# Side-chain swaps in a nanobody against a DUF7508 domain

The target is a DUF7508 domain-containing protein from a Rhodospirillaceae bacterium, possibly one domain of a longer chain. The site is a largely helical surface with adjoining loops.

Target sequence: MSIRLDKPWIEFSKQSIDRLTGHLGVYQLANAGKEIIYIGVAGARSRFGLRGELQKWLELDDIATSFFRLEVTMAYKTRHAELLQIFLYDFKRLPLANKNLNVKSMGRLNVG

Starting nanobody (VHH): EVQLVESGGGLVQAGGSLRLSCVASGIDITLHALAWYRQPPGNERDWVATIVLGLSVEADSVKGRFTVSRDNAKNTLYLQMNSLEPEDTATYYCWDALDNIWGQGTLVTVSS

Backbone model:
């Protein structure tokens, strides 16, 4: 029944992230105060699943990420929508990294 | 191939209105969080509004003047812009948060 993602925060580090499996699902990034700064997904376009998506964030080094947490699920579209909807309801805005996007941190850019 | 294509931009006098459209192809947007961003000349890209499932939220700077909406049957995201001001001048982009894909943008110029 958990509409919210209530799992414990994990320290955002190469050691923690390299140990993850490549499953599909959703994730949240948080700053040192455990405020959510990004809500993302590892879906059909994610070659190495959740591990790969979080490894991309490690390489960017341009946001103040201190923690992450995740949920393994094949229903990642629904869960991503629910988690973003809950955040929008609570805070009336997107998370900061979702809000202040740049090309490197967001992956694909469609310039077409 | 997933694409987002914005349209509806143009030149308008202050106090006027425009309606922007963002048509998605290659996906069904029903479960996708979709957003509008804008990039004023010489500035960074700013969040304008987001819709996810039945919840829509507009940024404080445009609340009451802009309304985000969607028509899932037409696979289209809309931005209704009323009471336009010169500071609304920007290139407007739609963004699919699930797939992390941007449209090409549509220019809105508001003359004083």
């Amino acid at each position: 029944m958990s509409i919210r993602l209530d799992k414990p925060w994990i320290e955002f580090s190469k050691q923690s992230i390299d140990r993850l499996t490549g499953h599909l699902g959703v994730y949240q990034l948080a700053n040192a105060g455990k405020e959510i700064i990004y809500i993302g997904v590892a879906g059909a376009r994610s070659r190495f699943g959740l591990r790969g998506e979080l490894q991309k964030w490690l390489e960017l080094d341009d946001i103040a990420t201190s923690f992450f947490r995740l949920e393994v699920t094949m229903a990642y579209k629904t869960r991503h929508a629910e988690l973003l909807q809950i955040f929008l309801y609570d805070f009336k805005r997107l998370p900061l990294a979702n809000k202040n996007l740049n090309v490197k941190s967001m992956g694909r850019l469609n310039v077409g | 191939e997933v694409q987002l294509v914005e349209s509806g931009g143009g030149l308008v006098q202050a106090g006027g209105s425009l309606r922007l459209s963002c048509v998605a192809s290659g996906i069904d947007i029903t479960l996708h969080a979709l957003a509008w961003y804008r990039q004023p000349p010489g500035n960074e890209r700013d969040w304008v509004a987001t819709i996810v499932l039945g919840l829509s939220v507009e940024a404080d700077s445009v609340k009451g003047r802009f309304t985000v909406s969607r028509d899932n049957a037409k696979n289209t995201l809309y931005l209704q812009m009323n009471s336009l001001e010169p500071e609304d001048t920007a290139t407007y982009y739609c963004w699919d948060a699930l797939d992390n894909i941007w449209g090409q943008g549509t220019l809105v110029t508001v003359s004083s």

Both chains are numbered sequentially, without an antibody numbering scheme. All structures and binding effects described here come from computer prediction, not from experiment.

At the outset, the nanobody's CDR2 lies along target Ala81, Gln85, Leu88 and Tyr89, while CDR1 and CDR3 meet target Lys77. Framework residues Tyr37 and Trp47 cover target Leu94 and Lys99. Each design is built on, and compared with, the current lead, initially the starting nanobody.

## The helical face and its margins

The first design combines V57S and L98I. Binder Val57 rests on target Leu88 and Lys92, and binder Leu98 on target Val41, Lys77 and His80. It is expected to be a much weaker binder. Ile98 keeps the same partners, but Ser57 only grazes the target and the nanobody shifts. Lost nonpolar contact at 57 is a plausible cause.

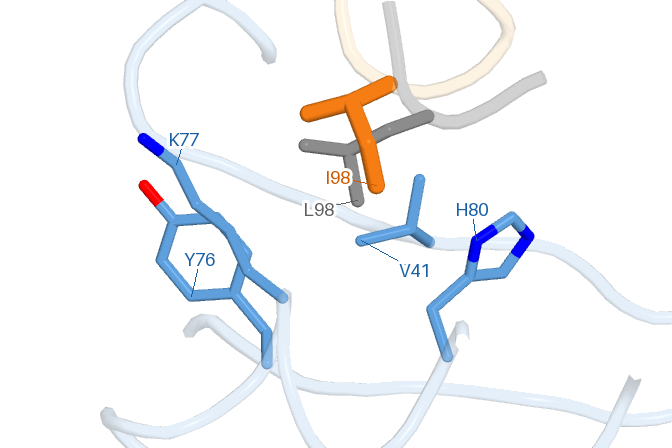
L98I beside target Val41, Tyr76, Lys77 and His80, with the old side chain gray, the new one orange and target residues blue. Only one of the repeated predictions is pictured each time, with dashes for its possible hydrogen bonds; the description keeps to bonds found in a majority of the models.

L31Y and T50L replace binder Leu31, which touches target Lys77, and Thr50, which touches target Leu88 and Leu94. A much weaker binder is expected. The pose moves, Tyr31 makes little contact, and Leu50 holds only target Leu94. Either larger side chain may disturb the fit.

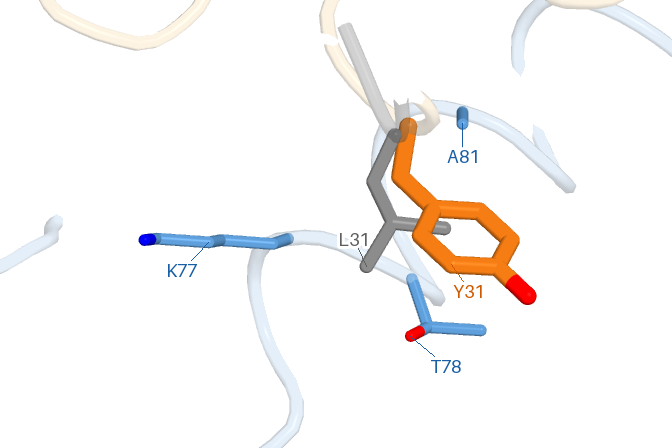
L31Y near target Lys77, Thr78 and Ala81.

L31Q alters the same contact with target Lys77, alongside D99Y, where the binder's aspartate skims target Arg45. Expected binding is about unchanged. Gln31 is only loosely engaged, while Tyr99 lies against the arginine, so a loss and a gain may cancel.

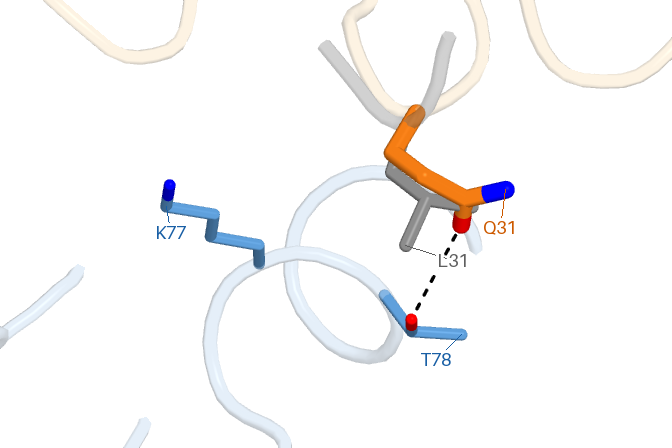
L31Q near target Lys77 and Thr78.

L53R swaps a CDR2 leucine that sits on target Ala81 and Gln85. This design is expected to bind far more weakly. No reliable pose emerges, perhaps because a long, charged side chain is hard to accommodate against the helix.

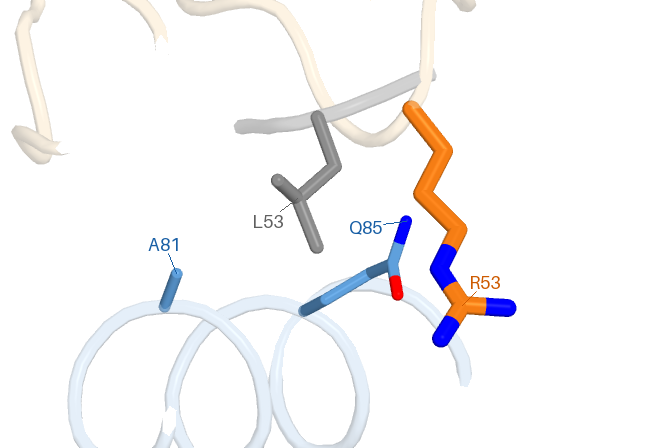
L53R laid onto the earlier design's pose, with target Ala81 and Gln85.

T50L, at the contact with target Leu88 and Leu94, is next paired with V52I. Binder Val52 touches target Ala81, Gln85 and Leu88, and its backbone hydrogen-bonds to Gln85. The pair is expected to give a much weaker binder. The nanobody shifts, the hydrogen bond disappears, and binder Leu53 loses its hold on the helix. Added bulk may displace CDR2.

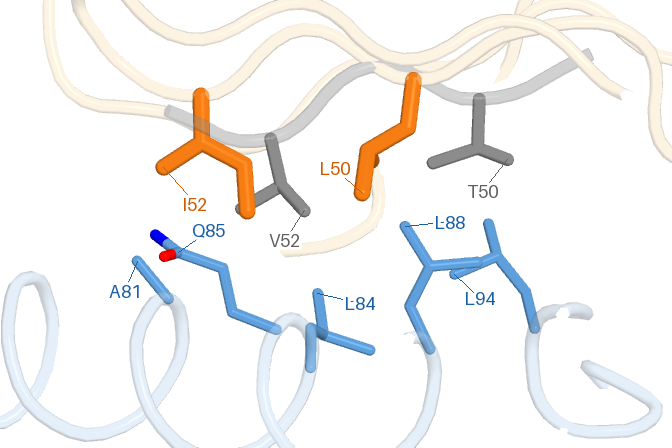
V52I and T50L against target Ala81, Leu84, Gln85, Leu88 and Leu94.

L53V and L55N change two binder leucines, the first on target Ala81 and Gln85, the second on target Gln85, Leu88 and Tyr89. The expectation is a weaker binder. Both replacements scarcely reach the helix, the pose moves, and binder Val52 loses its hydrogen bond. Reduced nonpolar coverage probably contributes.

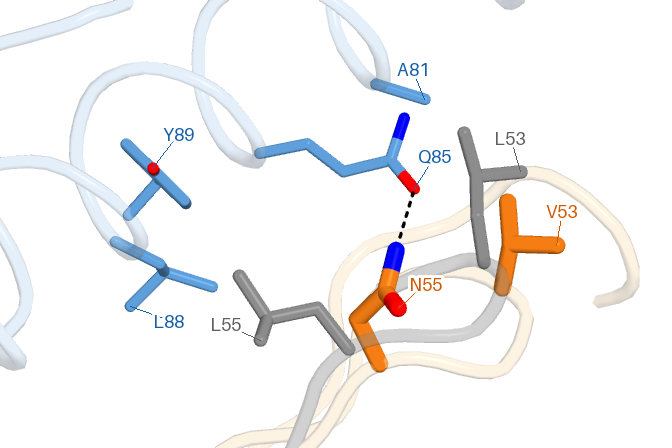
L55N and L53V beside target Ala81, Gln85, Leu88 and Tyr89.

L31E and V52Y act on the binder's contacts with target Lys77 and with target Ala81, Gln85 and Leu88, respectively. The design is expected to be a far weaker binder. Its placement is too uncertain to assign contacts, though a tyrosine ring could be too large for the valine's space.

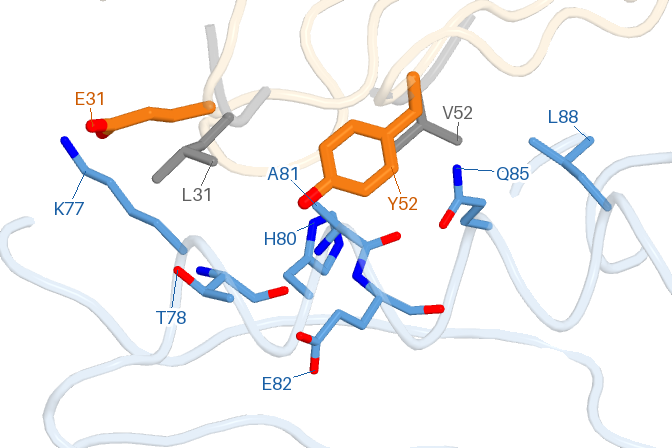
V52Y and L31E laid onto the earlier design's pose, near target Lys77, Ala81, Gln85 and Leu88.

L53Y, at target Ala81 and Gln85, comes with L98I, at target Val41, Lys77 and His80. Much weaker binding is expected, and the model finds no dependable arrangement. As with arginine, size at binder position 53 may be the problem, but the swaps are not separated.

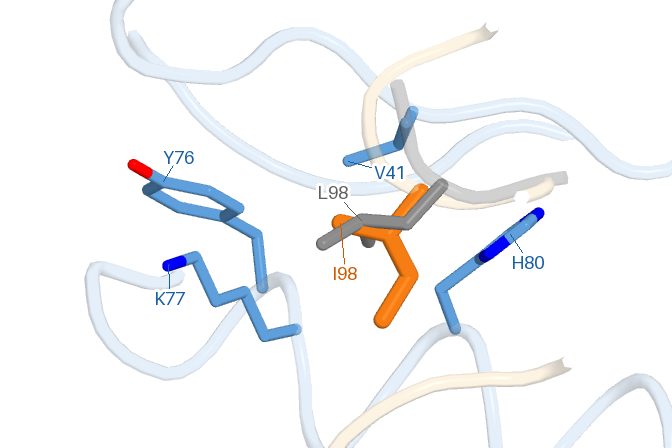
L98I with target Val41, Tyr76, Lys77 and His80.

L31H and W95F replace the binder's leucine on target Lys77 and its tryptophan on target Leu101. The result is expected to be a comparable binder. His31 only brushes the surface, while Phe95 preserves the leucine contact. A smaller ring seems sufficient there, and Leu31 appears dispensable.

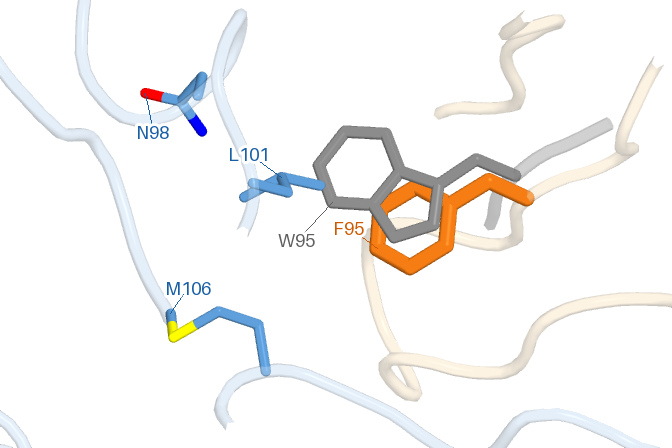
W95F near target Asn98, Leu101 and Met106.

L53N changes the leucine on target Ala81 and Gln85, and D99E lengthens the acid that skims target Arg45. This design is expected to be a stronger binder and becomes the current lead. Asn53 hydrogen-bonds to target Gln85, although binder Val52 loses its own bond there. Glu99 forms a salt bridge with target Arg45, probably thanks to its extra methylene. Either swap could account for the gain.

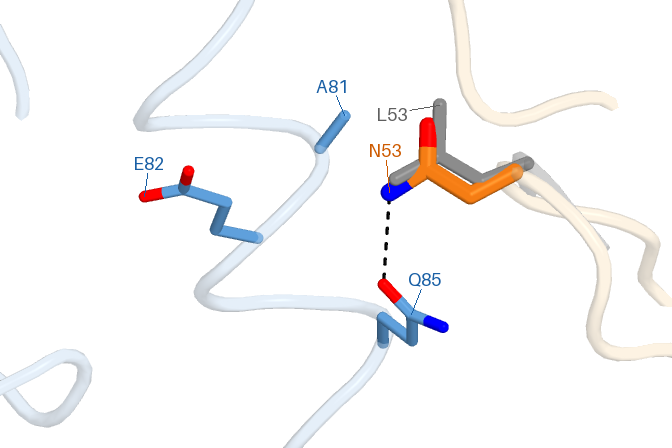
L53N beside target Ala81, Glu82 and Gln85.

## CDR3 and the periphery

L98Y replaces the binder leucine originally set against target Val41, Lys77 and His80. A much weaker binder is expected. Tyr98 touches target Lys77, His80 and Ala81 and hydrogen-bonds to the Ala81 backbone, but misses Val41. The ring may fit this spot too poorly for a hydrogen bond to compensate.

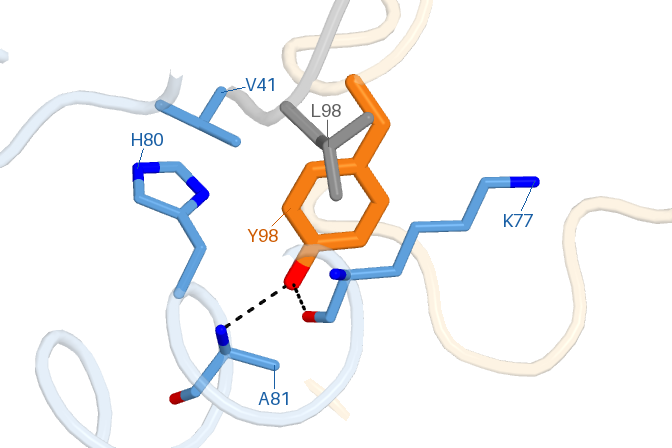
L98Y among target Val41, Lys77, His80 and Ala81.

A97N enlarges a binder alanine that hardly reaches target His80 and Leu84. The design is expected to be a weaker binder. Asn97 touches His80 and hydrogen-bonds to target Asn98, while binder Tyr37 loses target Leu94. Burying an amide near leucines may cost more than the bond returns.

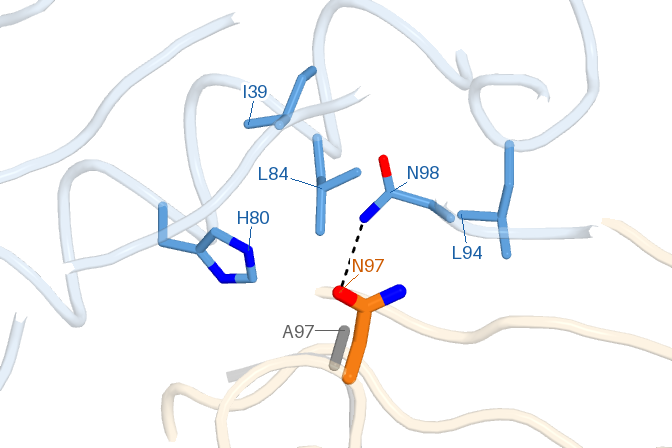
A97N among target Ile39, His80, Leu84, Leu94 and Asn98.

G26N changes a CDR1 glycine in marginal contact with target Arg45. Expected binding stays about level. Asn26 is equally peripheral, which probably explains the indifference, although binder Tyr37 again loses target Leu94.

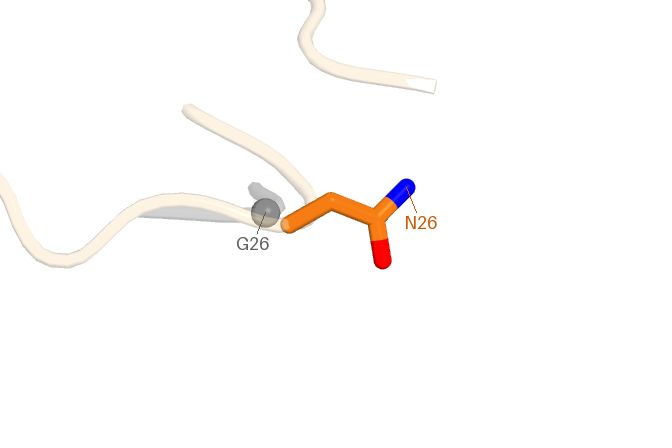
G26N, with no target residue close enough to be drawn.

A97F returns to the binder alanine just short of target His80 and Leu84. This swap is expected to make a stronger binder, and the design becomes the current lead. Phe97 settles against target Leu84 and Leu94. Binder Tyr37 gives up Leu94 but joins Trp95 and Trp102 on target Leu101. The ring likely fills a nonpolar space that alanine leaves open and asparagine suits poorly.

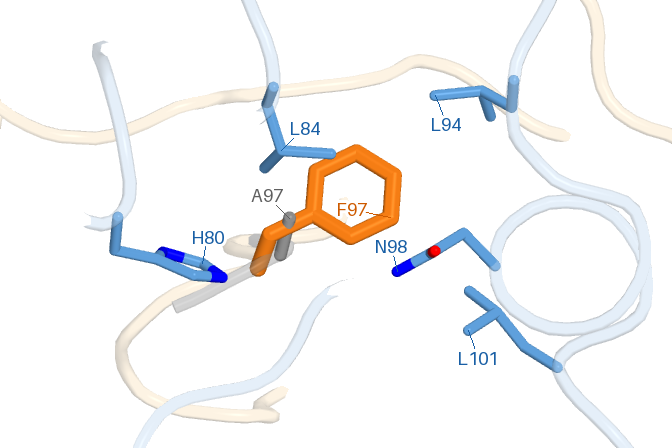
A97F among target His80, Leu84, Leu94, Asn98 and Leu101.

L98I and I101L exchange isomers at binder Leu98, now mainly on target Lys77, and binder Ile101, on target Arg108. An equivalent binder is expected. Ile98 reaches target Val41, Lys77 and His80, and binder Leu101 keeps the arginine contact. This tolerance suggests that V57S and L53Y drove the earlier losses involving L98I, although the background differs.

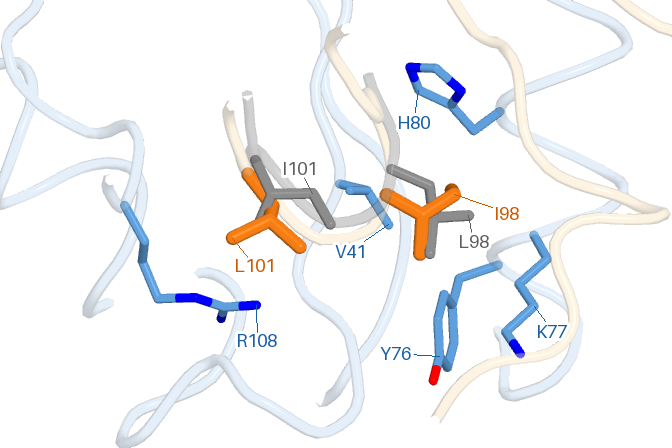
L98I and I101L with target Val41, Tyr76, Lys77, His80 and Arg108.

## CDR2 and CDR3 together

N53L restores leucine where the binder's asparagine hydrogen-bonds to target Gln85, and N100R replaces an asparagine that grazes target Arg108. The design is expected to be a stronger binder and takes over as the current lead. Leu53 covers target Ala81, Glu82 and Gln85. Arg100 forms a salt bridge with target Glu53, despite the like charge of target Lys56 nearby. Both may help, and the hydrogen bond from Asn53 appears unnecessary.

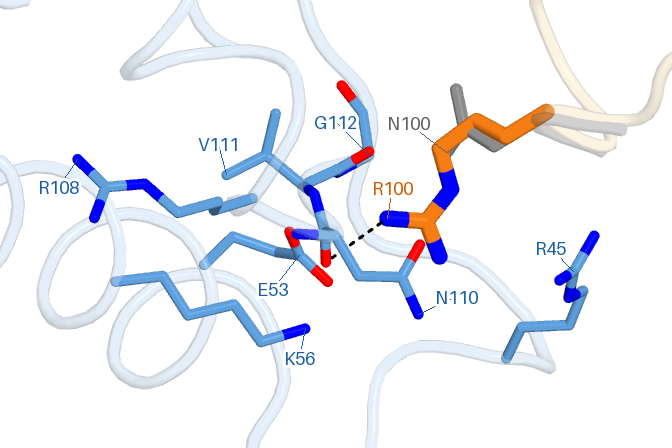
N100R near target Arg45, Glu53, Lys56 and Arg108.

V52I and F97V alter binder Val52, on target Ala81 and Gln85, and Phe97, now on target Leu94 and Asn98. A weaker binder is expected. Ile52 adds target Leu84 and Leu88 and regains the backbone bond to Gln85, while Val97 keeps the ring's partners. However, binder Tyr37 loses its hydrogen bond to target Asn98, and binder Trp47 loses target Leu94 and Lys99. Either swap may loosen this framework contact.

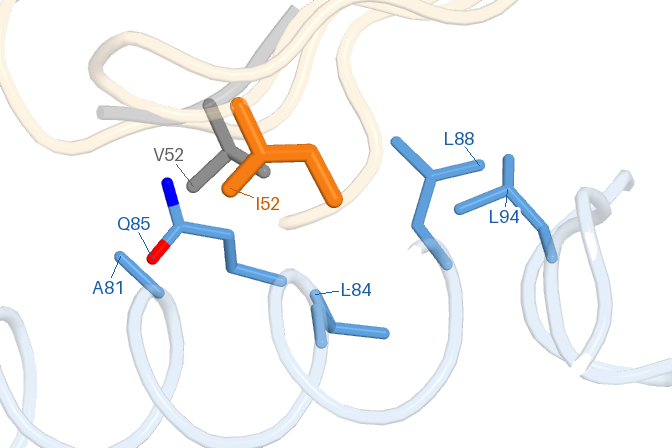
V52I against target Ala81, Leu84, Gln85, Leu88 and Leu94.

## What the target asks of a binder

The best design overall carries A97F, D99E and N100R, with position 53 back at leucine. It has a confidently modelled interface and is expected to be a much stronger binder than the starting nanobody.

Final sequence: EVQLVESGGGLVQAGGSLRLSCVASGIDITLHALAWYRQPPGNERDWVATIVLGLSVEADSVKGRFTVSRDNAKNTLYLQMNSLEPEDTATYYCWDFLERIWGQGTLVTVSS

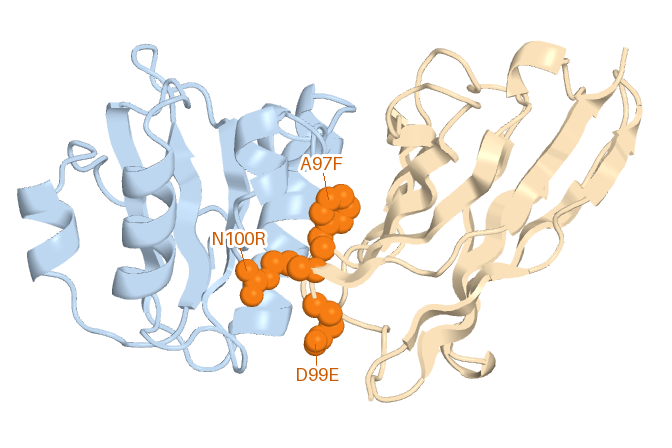
The final complex, with the target pale blue, the binder pale orange and side chains that differ from the start as orange spheres.

The predictions favor compact, largely nonpolar side chains along the target helix from Ala81 to Tyr89, supplied by binder Thr50, Val52, Leu53, Leu55 and Val57. Binder position 98 suits leucine or isoleucine beside target Lys77. Position 97 does best with phenylalanine against target Leu94, flanked by the binder aromatics Tyr37, Trp47, Trp95 and Trp102. At the margin, binder Glu99 and Arg100 complement target Arg45 and Glu53, although neither is tested alone.

The predictions disfavor arginine at binder position 53, tyrosine at 98 and asparagine at 97. Paired swaps also argue, less firmly, against extra bulk at 50, 52 and 53 and against small polar residues at 55 and 57. Here a new hydrogen bond does not appear to make up for a poorly fitting side chain.